Fitting a nanobody to a Dabb family protein

The surface this nanobody covers is mostly helical, a mix of small hydrophobic, polar and charged side chains next to a few strands. It belongs to a Dabb family protein from Segeticoccus rhizosphaerae. All structures and binding verdicts here come from computation, with no experiment behind them.

Target sequence: MTIRHIVLFRLREGVSHDDPRVAEAVAGSAGLRTTVPGGEDWRIGADTSGREVSADFGGVGDFETPAVLRAFLTHPDHVAAADRWTRIAVWTVCDLEIPSR

Starting nanobody: QVQLVESGGGLVQAGGSLRLSCAASGYTSSIALIGWYRQAPGKERELVAGIITDNGKTYYADSVKGRFTISRDNAKNTVYLQMNSLKPEDTAVYYCAALGDEDLLRPYWGQGTQVTVSS

Residues are numbered sequentially along each chain, not by an antibody scheme. In the starting model, the binder's CDR2 and CDR3 loops meet target Arg70 and Thr74, while its framework rests on target Pro76, Val79 and Asp83. Every edit is to the binder, and each mutant is compared with the parent, the best design so far.

1. Q: What does Ile52Thr do in CDR2? A: It ranks about level with the parent. Ile52 rests against target Thr74, whereas the smaller, more polar threonine only grazes it, and the pose shifts. That contact seems to contribute little, and the parent stays.

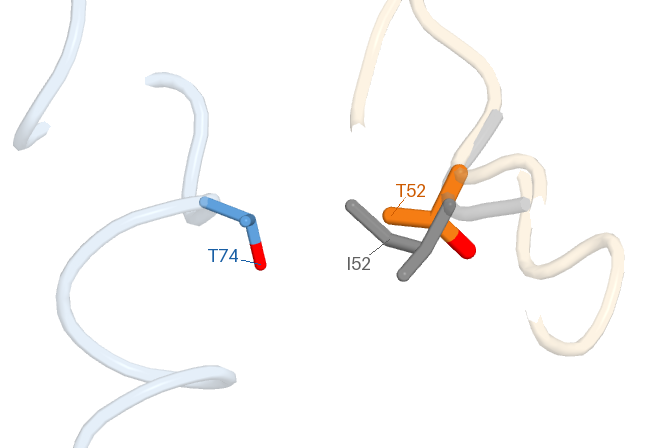
Ile52Thr beside target Thr74, with the old side chain in gray, the new one in orange and target residues in blue. These views use one predicted model apiece and draw its polar contacts as dashes; only those that persist from model to model count as bonds in the text.

2. Q: How does Leu33Phe + Asp54Ile + Asp101Glu fare? A: It ranks far better and becomes the parent. In CDR1, Leu33 only brushes target Thr74 and Val79, but the larger Phe33 lies against Pro76 and Val79, hydrophobic partners that suit a ring. In CDR2, Ile54 gives up a salt bridge to target Arg70, while Glu101 in CDR3 keeps its own. Binder Pro107 also gains contact with target Ala82. This mutant alone cannot divide the credit among the edits.

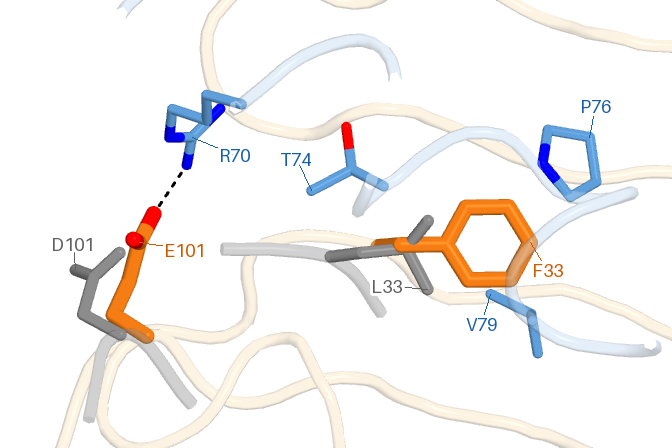
Leu33Phe and Asp101Glu with target Arg70, Thr74, Pro76 and Val79.

3. Q: What comes of Leu104Met in CDR3? A: The edit is predicted to be harmful. Methionine keeps leucine's contacts with target Leu73 and Thr74 and also reaches Arg70, while binder Leu105 trades target Leu73 for Trp91. The flexible chain may fit less snugly than branched leucine and unsettle its neighbor. Leu104 stays.

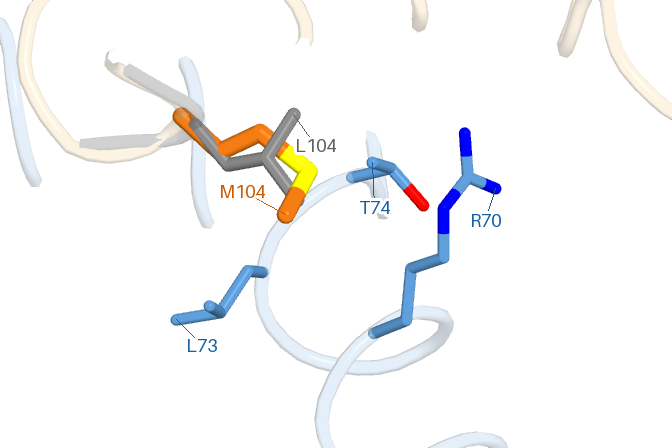
Leu104Met with target Arg70, Leu73 and Thr74.

4. Q: What does Ile52Thr do on the current parent? A: Again the ranking hardly moves. Threonine loosens the contact with target Thr74, while binder Ile54 settles against Arg70. Position 52 appears tolerant of this swap in both backgrounds, and the parent keeps isoleucine.

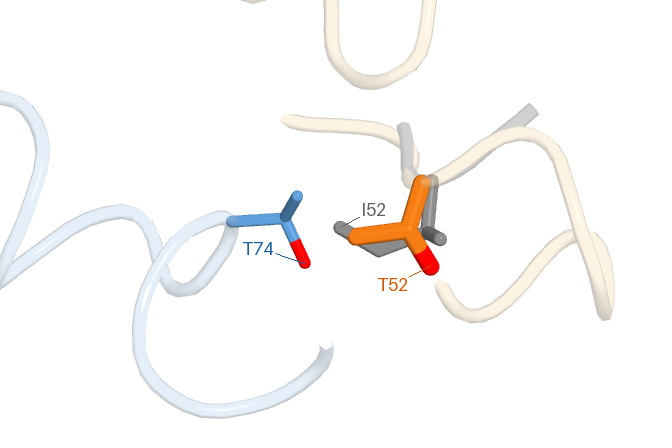
Ile52Thr next to target Thr74.

5. Q: What happens with Ile54Asp, a reversion in CDR2? A: It is predicted to be harmless, with no real gain either. Ile54 makes only glancing contact with target Arg70, and aspartate restores the salt bridge. Perhaps that adds little because binder Glu101 already pairs with the same arginine. Ile54 stays, though it probably does not explain the gain in mutant 2.

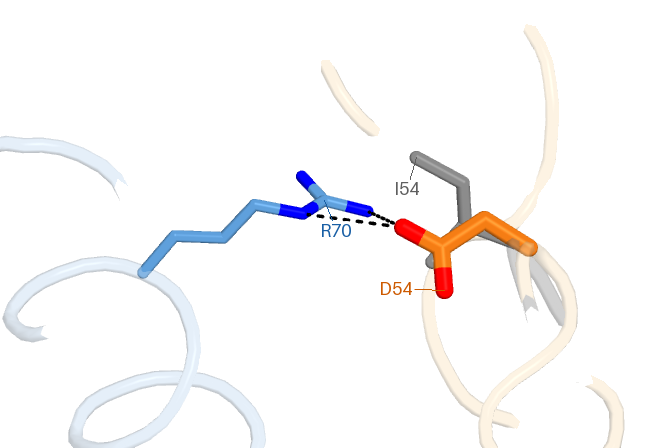
Ile54Asp beside target Arg70.

6. Q: And the CDR1 reversion, Phe33Leu? A: This mutant ranks far worse. The parent's ring covers target Pro76 and Val79, and with leucine no reliable pose emerges, so there are no new contacts to read. Tested alone, the reversion suggests that Phe33 supplies much of the gain in mutant 2, likely by filling space that leucine cannot.

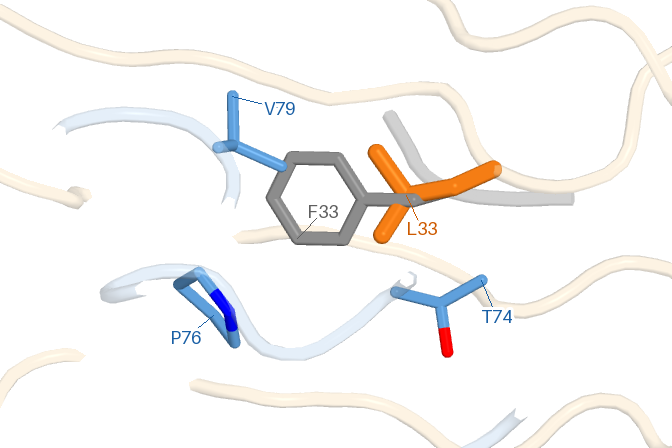
Phe33Leu with target Thr74, Pro76 and Val79.

7. Q: How does Pro107Leu play out in CDR3? A: The prediction is that it does great harm. Pro107 sits against target Val79 and Ala82, and the leucine mutant cannot be placed with confidence. Proline is compact and restricts the backbone, so replacing it may crowd the helix, loosen the loop, or both. Proline stays.

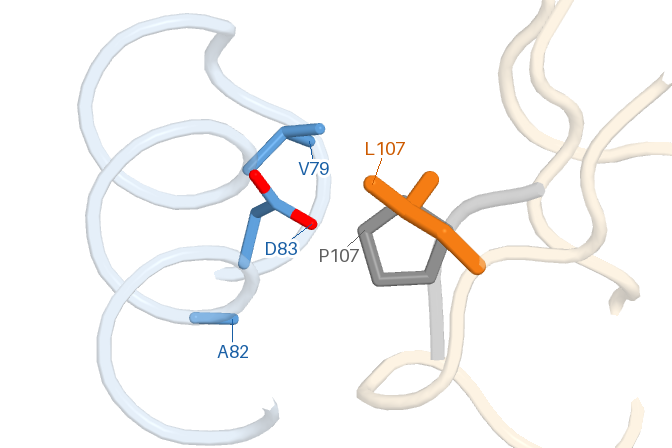
Pro107Leu with target Val79, Ala82 and Asp83.

8. Q: What is the effect of Gly100Leu, also in CDR3? A: The ranking is essentially unchanged. Neither glycine nor leucine keeps a stable contact with the target. The loop apparently has room for a side chain here but offers it no partner, so the edit is not kept.

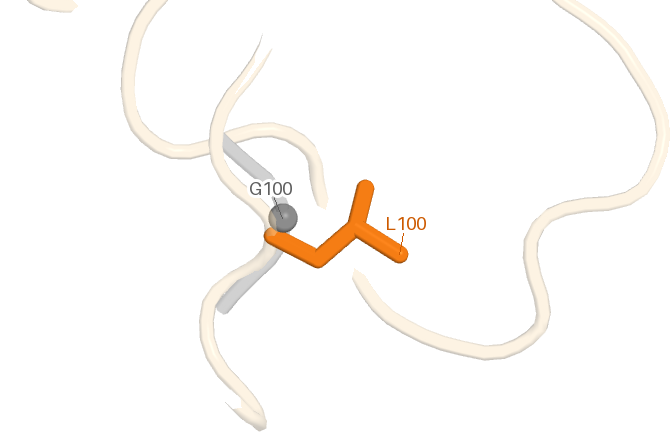
Gly100Leu, with no target residue close enough to be drawn.

9. Q: What about Leu104Arg? A: It ranks far below the parent. Leucine's contacts with target Leu73 and Thr74 give way to a complex with no trustworthy pose. A positive charge is plausibly a poor match for a hydrophobic spot near target Arg70. Since uncharged methionine also loses ground, leucine's shape probably matters too.

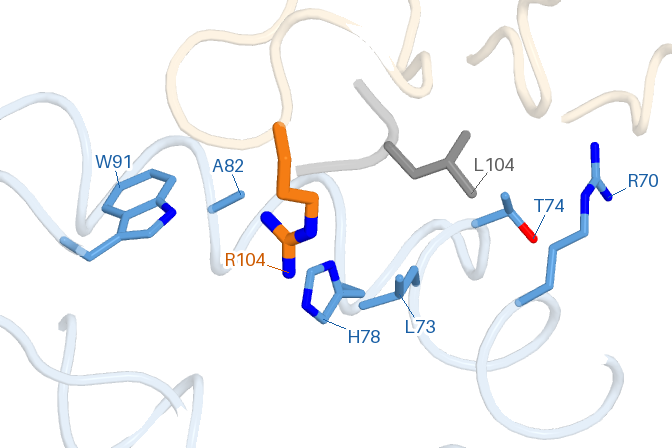
Leu104Arg laid onto the parent's pose, with target Arg70, Leu73, Thr74, His78, Ala82 and Trp91.

10. Q: Next door, what does Leu105Trp do? A: It is predicted to be very helpful, and this mutant becomes the parent. Leu105 touches target Leu73 and Val93. Tryptophan reaches into a pocket between helix and strands, lined by target Val7, Phe9, Trp42, Leu73, His78, Ala82 and Trp91, and hydrogen bonds to His5. A broad ring with a polar NH suits a largely hydrophobic cavity with a histidine in its wall, which likely explains the gain.

The surroundings adjust as well. Binder Asp103 hydrogen bonds to target Trp91, and binder Arg106 leans on that ring, although this puts it near the like-charged target Arg12. In the framework, Glu44 escapes a like-charge pairing with target Glu24, Arg45 loses a salt bridge to Asp83, and Trp109 leaves Val79.

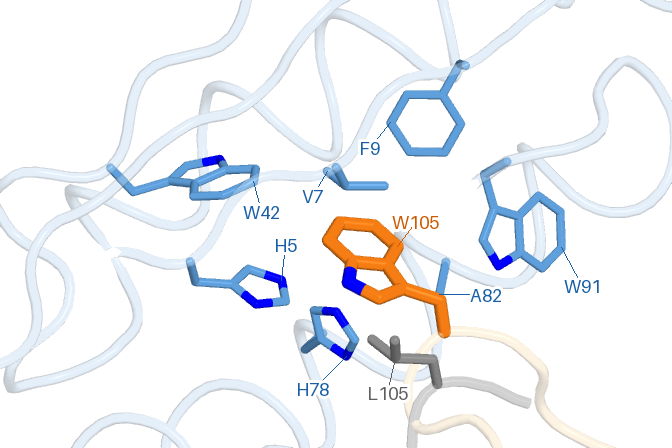
Leu105Trp with target His5, Val7, Phe9, Trp42, His78, Ala82 and Trp91.

11. Q: Where does Phe33Leu + Ile52Val + Glu101Gln land? A: It ranks far worse. The edits remove the ring on target Pro76 and Val79, trim the side chain on Thr74 and neutralize the partner of Arg70, and no dependable pose results. Phe33Leu is already costly alone on the earlier parent, so it is a suspect, but the blame cannot be apportioned.

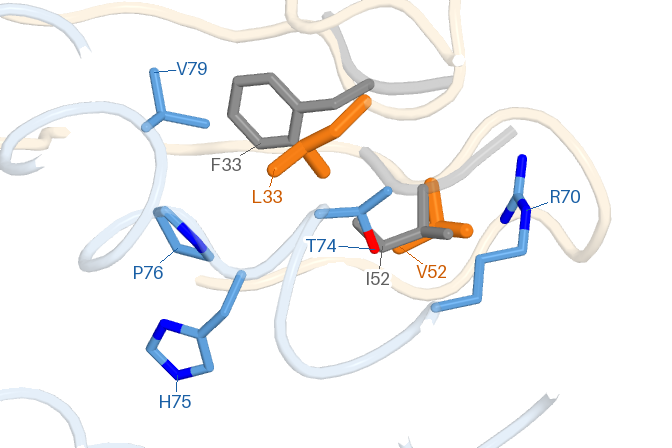
Phe33Leu and Ile52Val laid onto the parent's pose, with target Arg70, Thr74, His75, Pro76 and Val79.

12. Q: How does Arg106Tyr fare in CDR3? A: A large loss is predicted. Tyrosine removes the like-charge pairing with target Arg12, keeps contact with Trp91 and adds Thr86, all of which looks favorable. However, binder Asp103 loses its hydrogen bond to Trp91. Arginine may help hold the loop in shape, though the contacts do not fully explain so large a drop. Arg106 stays.

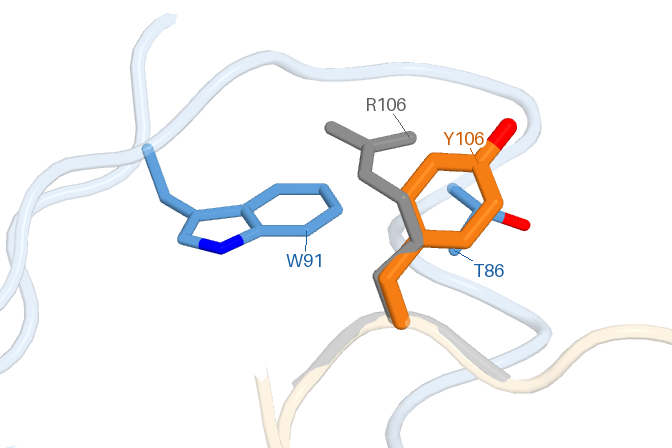
Arg106Tyr with target Thr86 and Trp91.

13. Q: What follows from Tyr59Asn + Glu101Trp + Trp105Ile? A: The combination ranks far below the parent. It takes away the CDR2 ring on target His75 and Pro76, the salt bridge to Arg70 and the tryptophan in the pocket, and the model finds no convincing pose. Isoleucine is probably too small for that cavity, but no single edit is isolated here.

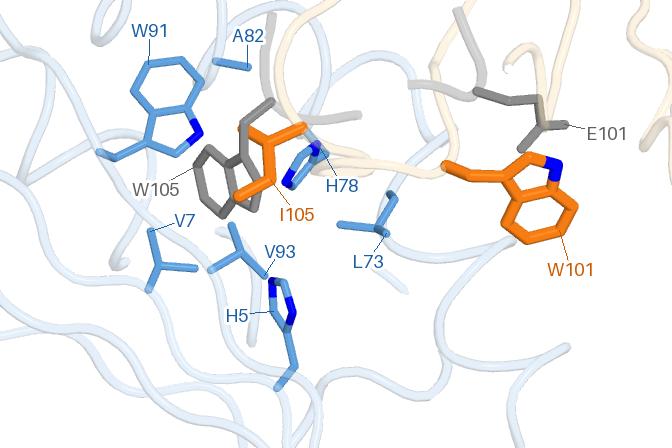
Trp105Ile and Glu101Trp with target His5, Val7, Leu73, His78, Ala82, Trp91 and Val93.

14. Q: What does Glu101Met do by itself? A: It is predicted to be very harmful. Methionine still lies along target Arg70 but cannot form glutamate's salt bridge. Binder Tyr37 also loses its packing on target Pro76, and binder Arg106 moves away from Arg12. The charge seems to be what counts, consistent with the losses in mutants 11 and 13, which also remove it. Glutamate stays.

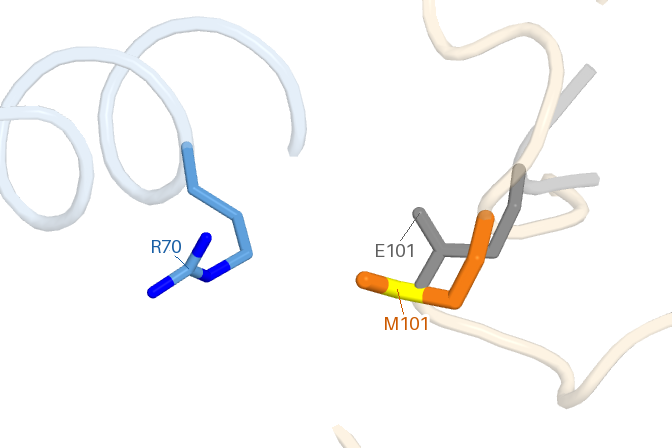
Glu101Met beside target Arg70.

15. Q: And Tyr59Asn on its own? A: The mutant ranks far worse. Tyrosine spans target His75 and Pro76, whereas the short, polar asparagine reaches only Pro76. Binder Tyr37 loses its packing on Pro76, and binder Asp103 its hydrogen bond to Trp91. The ring may therefore help seat the whole nanobody, and it is retained.

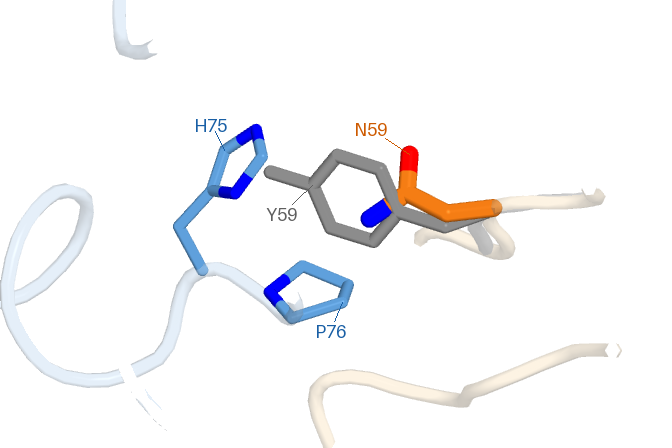
Tyr59Asn with target His75 and Pro76.

16. Q: What is the result of Leu99Phe in CDR3? A: It is predicted to do serious harm. Leu99 rests on target Val79 in the parent, and with phenylalanine the pose becomes uncertain. Binder Phe33, Tyr37 and Pro107 already gather around that valine, so another rigid ring may not fit. Leucine stays.

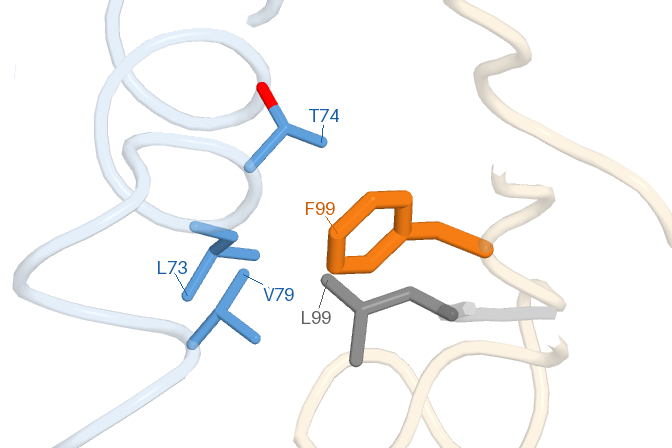
Leu99Phe with target Leu73, Thr74 and Val79.

The best design overall is mutant 10, which carries Leu33Phe + Asp54Ile + Asp101Glu + Leu105Trp. It ranks far better than the starting nanobody, and its interface is predicted with confidence.

Final nanobody: QVQLVESGGGLVQAGGSLRLSCAASGYTSSIAFIGWYRQAPGKERELVAGIITINGKTYYADSVKGRFTISRDNAKNTVYLQMNSLKPEDTAVYYCAALGEEDLWRPYWGQGTQVTVSS

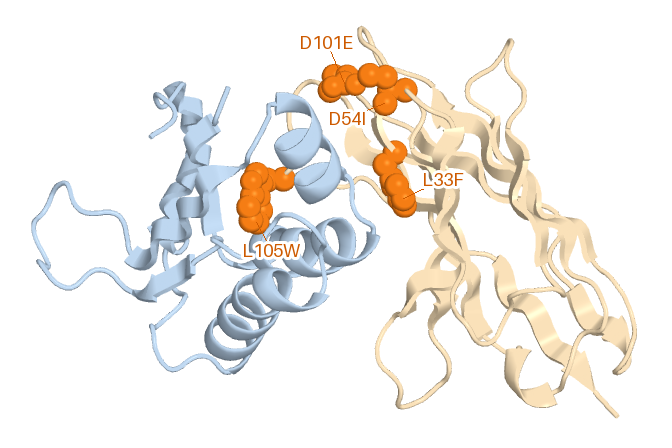
The final complex, with the target in pale blue, the binder in pale orange and side chains that differ from the start as orange spheres.

So what does this target want? The predictions favor tryptophan at binder position 105, filling the pocket between helix and strands and hydrogen bonding to target His5. They favor aromatic rings at binder positions 33 and 59, covering target His75, Pro76 and Val79, and an acid at 101 to pair with target Arg70. Around these, they prefer leucine at binder positions 99 and 104, proline at 107 and arginine at 106, despite the nearby positive charge. Positions 52, 54 and 100 tolerate the swaps tried. The final model also has framework Tyr37, Leu47, Glu44 and Trp109 on the helical surface, though no mutant tests them.

The predictions argue against shrinking the rings, neutralizing position 101, putting methionine or arginine at 104, and adding bulk at 99 or 107 beside target Val79. Larger side chains appear to pay off only where the target has room for them.